User: What is the target, and where does the binder sit on it?

Advisor: It is a Bacteroidota protein annotated as containing a type I restriction enzyme R protein N-terminal domain. The site combines an exposed strand with a neighbouring helix. All structures and binding outcomes here are computed, not measured.

User: The target sequence is MQKLNFPQYQFDVKRDDDRLFILDQVRKKWVSLTPEEWVRQHTIAFLVMERKFPAGLIGIEKAVKINQMNKRFDVVCYNQDTNPVLLVECKAPEVEITQTVLDQALRYNSQLQVNYLLLTNGITHVIAFVDYKNKKLEYLDNIPSFDTIKG

The starting 64-residue minibinder is MTFRFTVEMSGDADTVTREHFRRAAERQLRILRRQLARADSEEERREVRRFIRKLRKLMRIFLR

Modelled complex:
């Protein structure tokens, strides 16, 4: 798999015929290992290992799709009160992060009003704080720790 | 020291327009370049250069 702009992590990977699978520790199952899934698993590992997000408070795609007609986000992180505090959109490394991706994330978030957004293709990371009260978006260096973001 | 770059959002759509991003980014880049020229220490110069690189990366993403 492609080297990403993340720390190296140990993943469980297995081959079945010509297909690769990766063990998703959040969903507790083997999932198809695609370039986008490689990014998603690294992003989850980063949040847990480097930013101390509890794995049990991370939701992946399946939980987001149940709520509304429009696609939500690939990964959602919650605080201990089960409120979403970080929304994540993962793309394959060959997919560029663009204004269109950010605009779509902001439109979805208009109803949720979650303050932190992460857009990543594993190489480029865009981290934003959205201040809906003052109608401002602030671009950040890094995702804050869970202790900071949980409120 | 942290990188902070703020842009106004559209009131109706809760989005960032290209023009608002461009104006804020160009203004912030001028501020950072001035800060670099007036910096008192190598530590401050290194941080300001890092912020300029970060801002230029965002401009390549959002203004191309």
């Amino acid at each position: 798999m492609q080297k990403l702009n993340f720390p190296q992590y140990q993943f469980d990977v297995k081959r079945d015929d010509d297909r690769l699978f990766i063990l998703d520790q959040v969903r507790k199952k083997w999932v198809s290992l695609t370039p986008e899934e490689w990014v998603r698993q690294h992003t989850i590992a980063f949040l847990v290992m480097e930013r101390k997000f509890p794995a049990g408070l991370i939701g992946i795609e399946k939980a987001v799709k149940i709520n509304q007609m429009n696609k939500r986000f690939d990964v959602v992180c919650y605080n201990q009160d089960t409120n979403p505090v970080l929304l994540v959109e993962c793309k394959a490394p060959e997919v560029e992060i663009t204004q269109t991706v950010l605009d779509q994330a902001l439109r979805y978030n208009s109803q949720l009003q979650v303050n932190y957004l992460l857009l990543t293709n594993g190489i480029t990371h865009v981290i934003a704080f959205v201040d809906y009260k003052n109608k401002k978006l602030e671009y950040l260096d890094n995702i804050p720790s869970f202790d900071t973001i949980k409120g | 020291m942290t990188f902070r770059f703020t842009v106004e959002m559209s009131g109706d759509a809760d989005t960032v327009t290209r023009e608002h991003f461009r104006r804020a980014a160009e203004r912030q880049l001028r501020i950072l370049r001035r800060q670099l020229a007036r910096a008192d220490s190598e530590e401050e110069r290194r941080e300001v250069r890092r912020f300029i690189r970060k801002l230029r990366k965002l401009m390549r993403i959002f203004l191309r």

How do they meet?

Advisor: The binder's first strand pairs with the target's K135 to L140 strand, with binder F5, V7 and M9 making backbone hydrogen bonds to target Y139, L137 and K135. The following binder loop passes the target helix bearing Q99, L102, D103, L106 and R107. From the binder's second helix, L58 and F62 contact target Y139, and R50 forms a salt bridge with target D141.

User: What does E8L+L58F do to the binder?

Advisor: Predicted affinity is far lower, and the variant has no reliable pose. Originally, binder E8 only grazes target K135, while L58 rests against target Y139. A bulky ring might crowd that spot, but the changes cannot be separated. The starting design stays.

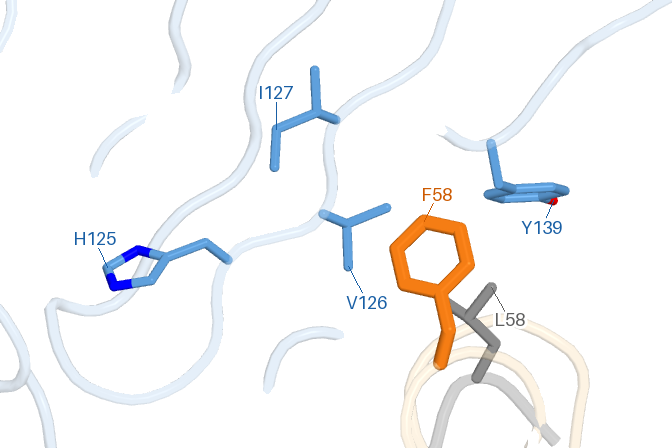
L58F, laid onto the earlier pose near target H125, V126, I127 and Y139, with the old side chain gray, the new one orange and target residues blue. Each close-up shows one of several predicted models, with close polar atoms joined by dashes; some don't hold up in repeat predictions, and the text doesn't count them.

User: And A13Y+R50K?

Advisor: Computed binding is about the same, so neither is kept. Binder residue 13 trades a faint contact with target R107 for one with L106. K50 lacks arginine's salt bridge to target D141, though it preserves the positive charge, and binder F3 loses contact with target Y139.

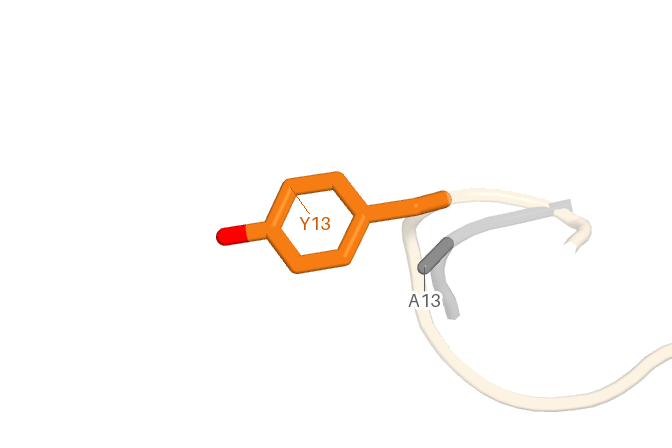
A13Y, with no target residue close enough to draw.

User: What about T15R?

Advisor: Predicted affinity is higher, making this the best design so far. Binder T15 skims target D103, L106 and R107; the arginine skims just D103 and L106. A positive charge near acidic D103 may help, although no salt bridge appears. Binder I61 replaces F62 against target T98, and V16 loses its backbone hydrogen bond to Q99.

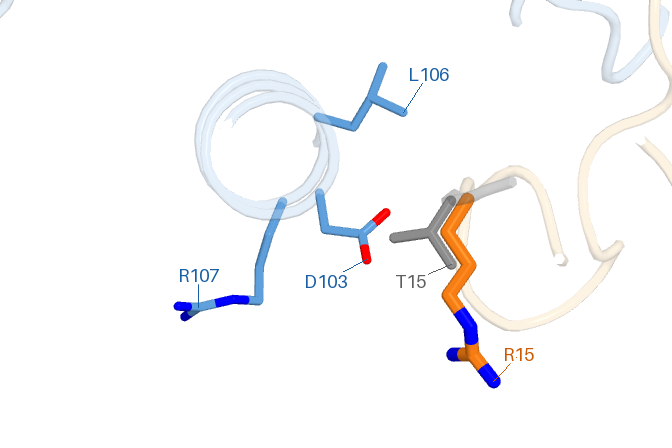
T15R beside target D103, L106 and R107.

User: Keeping R15, what does F5M do?

Advisor: Computed binding goes up, and M5 is carried forward. Like phenylalanine, it lies against target Y139 and pairs with its backbone. Binder F3 gains a backbone hydrogen bond with target D141, R4 contacts L140, and T6 hydrogen-bonds to E138, while D14 loses its salt bridge to K135. The flexible methionine may let the strands settle together more closely.

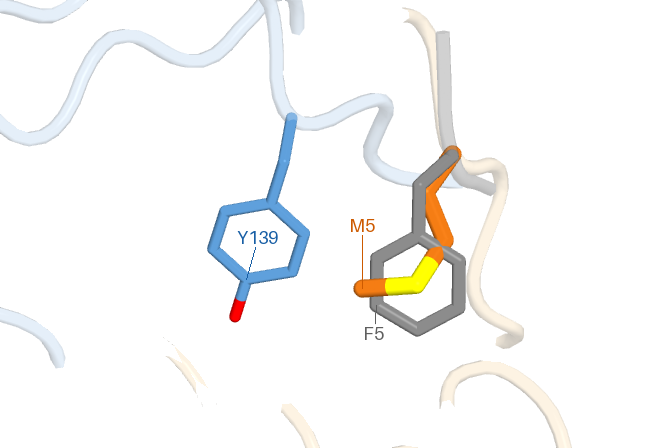
F5M beside target Y139.

User: How does D14E+F62M compare with that design?

Advisor: It is a much poorer predicted binder and is dropped. Binder E14 leans on target R107, which D14 only brushes. M62 retains target Q99, L102 and V126 but loses Y139. Hydrogen bonds from binder G11 to target K135 and K54 to H125 also go, although D12 gains a salt bridge with K135. Losing the aromatic contact is a plausible cause, but neither change is tested alone.

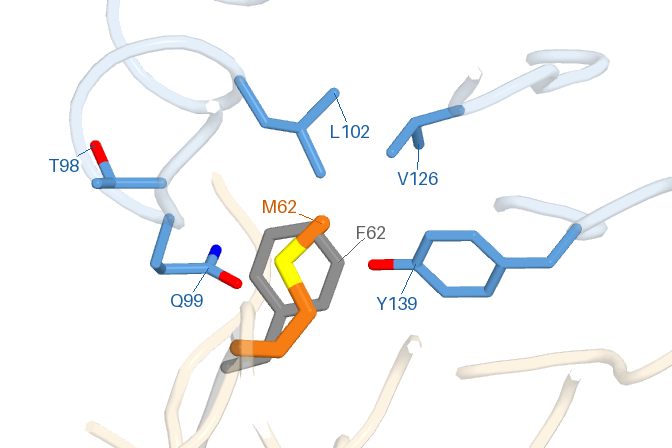
F62M among target T98, Q99, L102, V126 and Y139.

User: What about D14V by itself?

Advisor: Predicted affinity is lower, so D14 stays. Valine exchanges light contacts with target D103, L106, R107 and S110 for one with Y132, and binder M9 loses target L106. Branching close to the backbone may shift this loop unfavorably.

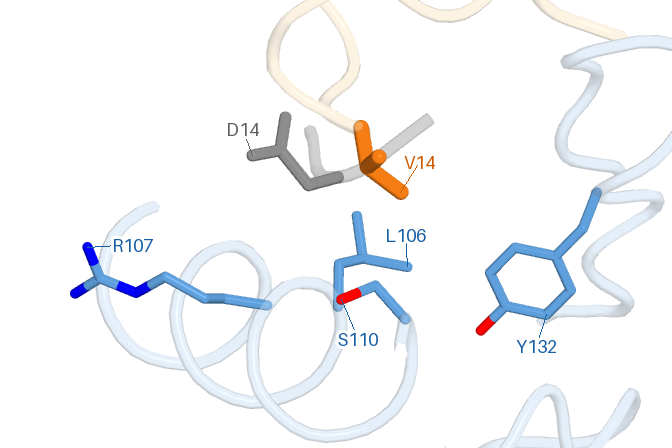
D14V near target L106, R107, S110 and Y132.

User: And S10A?

Advisor: Computed binding is essentially unchanged, and S10 stays. The serine's faint contact with target K135 disappears, suggesting its hydroxyl contributes little. Binder A13 gains target Y132, while T6 loses its hydrogen bond to E138.

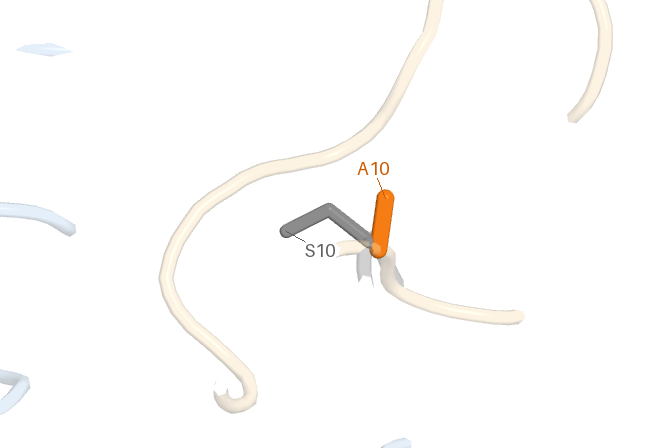
S10A, with no target residue near enough to show.

User: What does R50I do?

Advisor: Computed binding goes down, so R50 remains. Isoleucine cannot form the salt bridge to target D141. Binder K54 takes it over but gives up its hydrogen bond to target H125, and F3 loses L140. Since the earlier variant with lysine holds level, positive charge at 50 may matter more than the particular bridge.

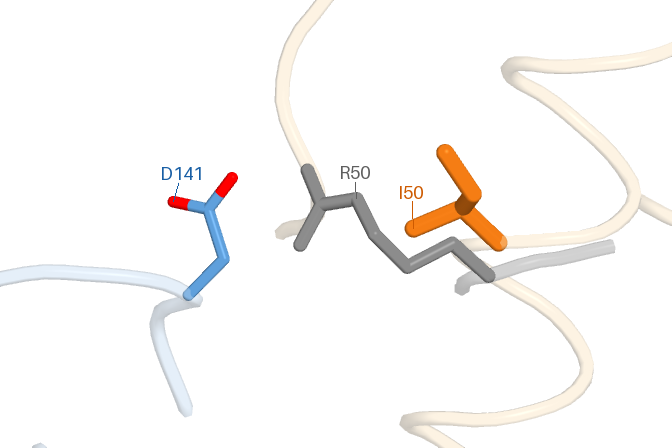
R50I near target D141.

User: How about R4I?

Advisor: Predicted affinity is about level, and the change is not adopted. Both side chains lie against target E138 and L140, so a nonpolar surface seems sufficient here. Binder F3's contact with L140 and T6's hydrogen bond to E138 disappear at no evident cost.

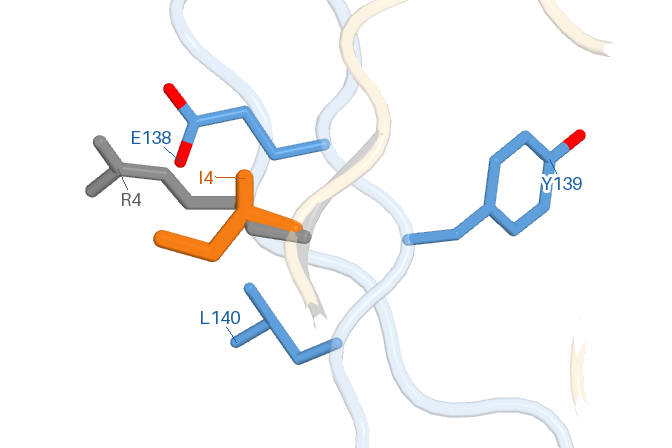
R4I alongside target E138, Y139 and L140.

User: And M9I?

Advisor: This is a poorer predicted binder, so M9 is retained. Isoleucine keeps the backbone bond to target K135 and the contacts with K135, K136 and L137, but misses L106 and V130. Methionine's longer reach probably lets it span the gap between strand and helix. Binder F3 and G11 also lose backbone hydrogen bonds, though D14 regains its salt bridge to target K135.

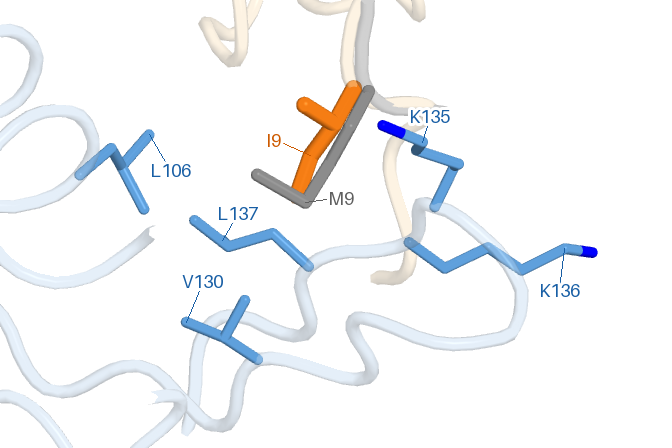
M9I among target L106, V130, K135, K136 and L137.

User: What happens with A13N+L58V?

Advisor: Predicted affinity is much lower, and both are discarded. Binder N13 loses alanine's contact with target K135. V58 still meets target Y139 but no longer reaches V126, and binder M9 loses L106. The shorter valine may leave a hydrophobic space unfilled, although the asparagine could also be responsible.

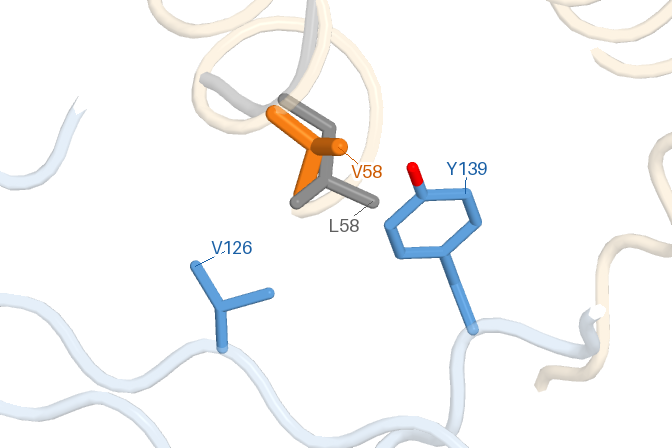
L58V near target V126 and Y139.

User: What about R15K?

Advisor: Computed binding holds steady, and R15 stays. Lysine grazes target D103 and L106 just as arginine does, consistent with either long, positive side chain serving here. Binder M9 and D14 gain target Y132, and D14 forms a salt bridge with K135, while G11 loses its hydrogen bond there.

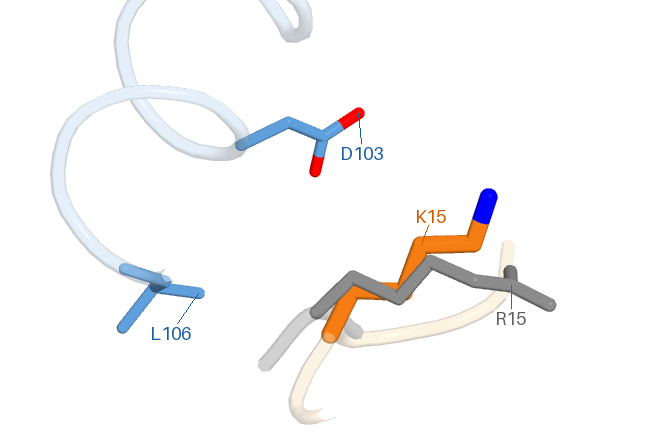
R15K beside target D103 and L106.

User: And F3I?

Advisor: Computed binding goes down sharply, so F3 stays. The phenylalanine covers target Y139, L140 and D141 and makes a backbone hydrogen bond with D141. Isoleucine has only glancing contact with Y139 and D141. The broad ring probably holds this end of the strand pairing in place.

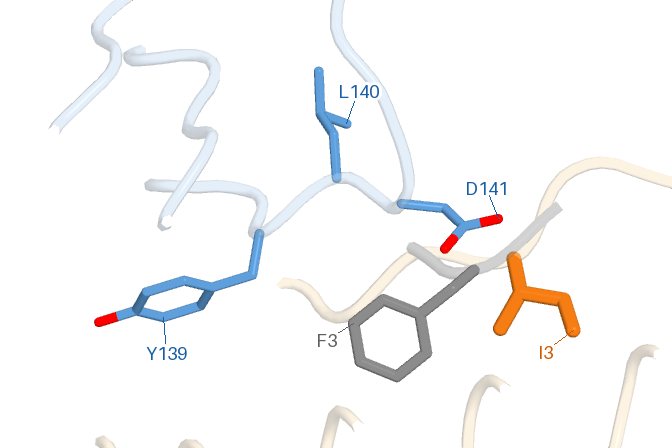
F3I next to target Y139, L140 and D141.

User: How does D14F fare?

Advisor: It is a comparable predicted binder and is not carried forward. The ring rests against target S110, Y132 and K135, replacing aspartate's light contacts along the helix. Position 14 therefore seems not to need a negative charge, and valine's poorer result may reflect its shape.

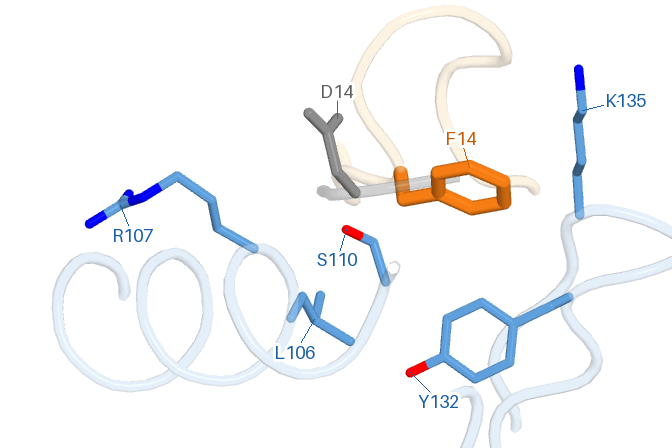
D14F among target L106, R107, S110, Y132 and K135.

User: What does Q28K+K54I do?

Advisor: Predicted affinity is higher, and this becomes the best design so far. Binder residue 28 has no lasting contact with the target in either form. At 54, a hydrogen bond to the backbone of target H125 gives way to isoleucine nestling against D141. Binder F3's backbone still bonds to D141, though no longer backbone to backbone. Snugger packing at 54 could explain the gain, but an indirect effect of K28 cannot be excluded.

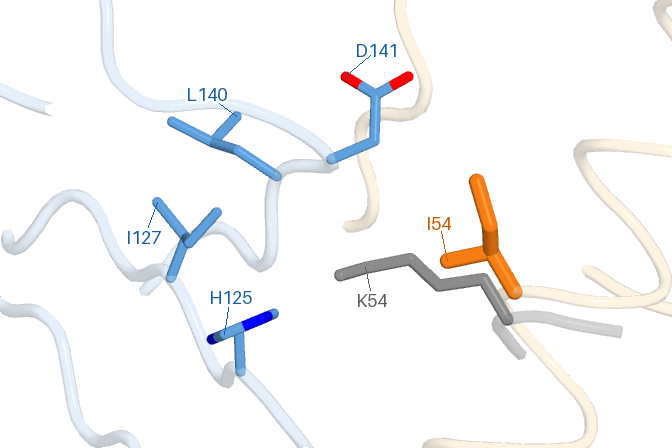
K54I near target H125, I127, L140 and D141.

User: With those included, what about S10M?

Advisor: Computed binding stays about where it is, and S10 remains. Methionine, like serine, merely brushes target K135, so the extra hydrophobic length appears to find nothing to fill.

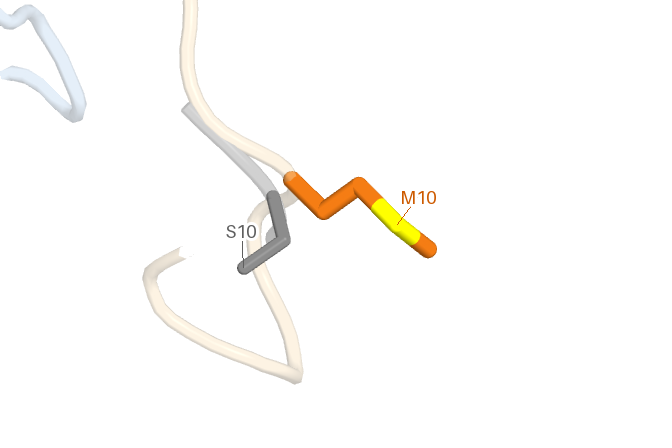
S10M, with no target residue within drawing range.

User: And V16L?

Advisor: Predicted affinity is lower, so V16 is kept. Leucine retains target L137 and adds Y139, but loses the backbone hydrogen bond to Q99 that valine makes in the best design so far. Binder M9 also loses target L106, and A13 loses K135. The larger side chain may push the loop out of position.

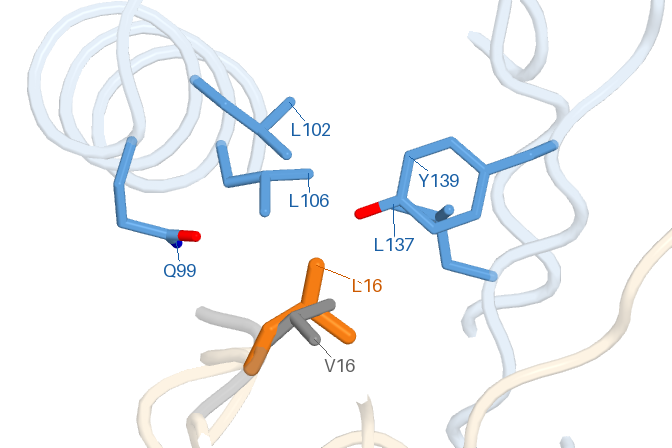
V16L among target Q99, L102, L106, L137 and Y139.

User: How about E8Q?

Advisor: It is a similar predicted binder, so E8 stays. Glutamine turns a faint contact with target K135 into a hydrogen bond to its backbone. An exposed hydrogen bond may gain little because it replaces bonds to water.

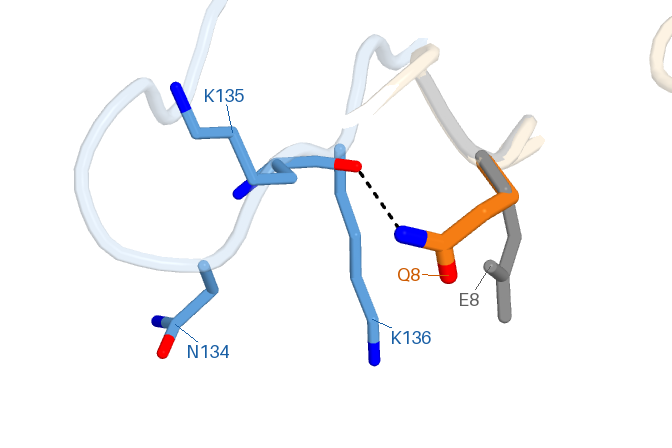
E8Q beside target N134, K135 and K136.

User: And A13G?

Advisor: Computed binding is largely unchanged, and A13 stays. Alanine sits against target K135, whereas glycine only skims K135 and Y132, suggesting that the methyl group adds little.

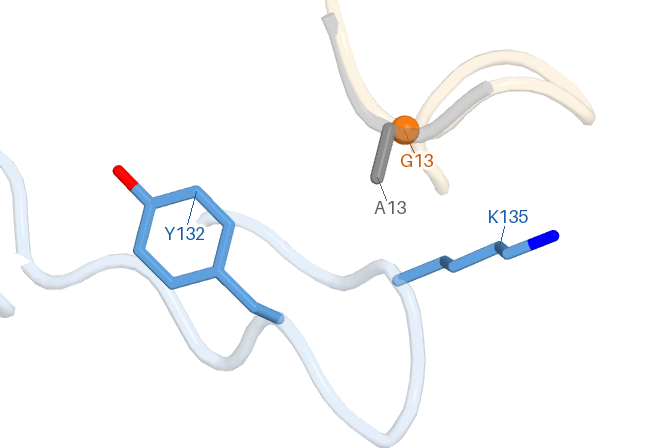
A13G near target Y132 and K135.

User: Which design is best overall?

Advisor: The one carrying F5M+T15R+Q28K+K54I. Its predicted affinity is far higher than the starting design's, and its interface is modelled with confidence.

Its sequence is MTFRMTVEMSGDADRVTREHFRRAAERKLRILRRQLARADSEEERREVRRFIRILRKLMRIFLR

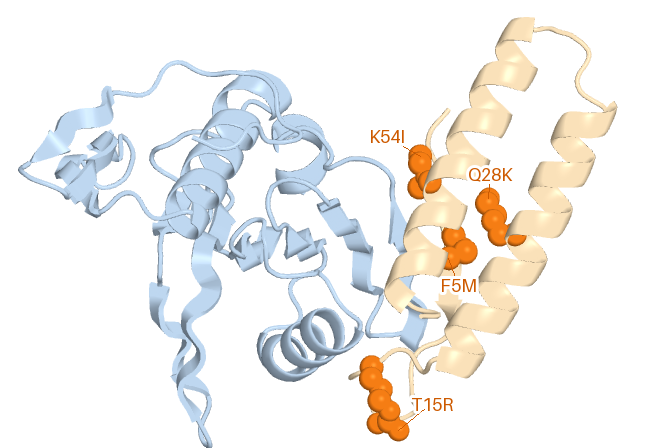
The final complex, with the target pale blue, the binder pale orange and side chains that differ from the start as orange spheres.

User: What does this target want from a binder?

Advisor: The predictions favor a strand that pairs with target K135, L137 and Y139, with hydrophobic side chains gathered around Y139. On the binder, that means an aromatic ring at 3, flexible methionine at 5, a long methionine at 9 reaching target L106 and V130, and compact valine at 16 against L137. L58 and F62 contact Y139 from the second helix and look worth preserving, though they are only altered alongside other changes.

At the edges, the predictions favor a long, positive side chain at binder 15 near target D103, and probably a positive charge at 50 near D141. Isoleucine at 54 is favored in combination with K28. Binder positions 4, 8, 10 and 13 each tolerate at least one substitution with little effect.

The changes to avoid, on these predictions, are isoleucine at 3, 9 or 50, valine at 14 and leucine at 16. Matching the shape of the surface appears to count for more than simply adding hydrophobic bulk or another hydrogen bond.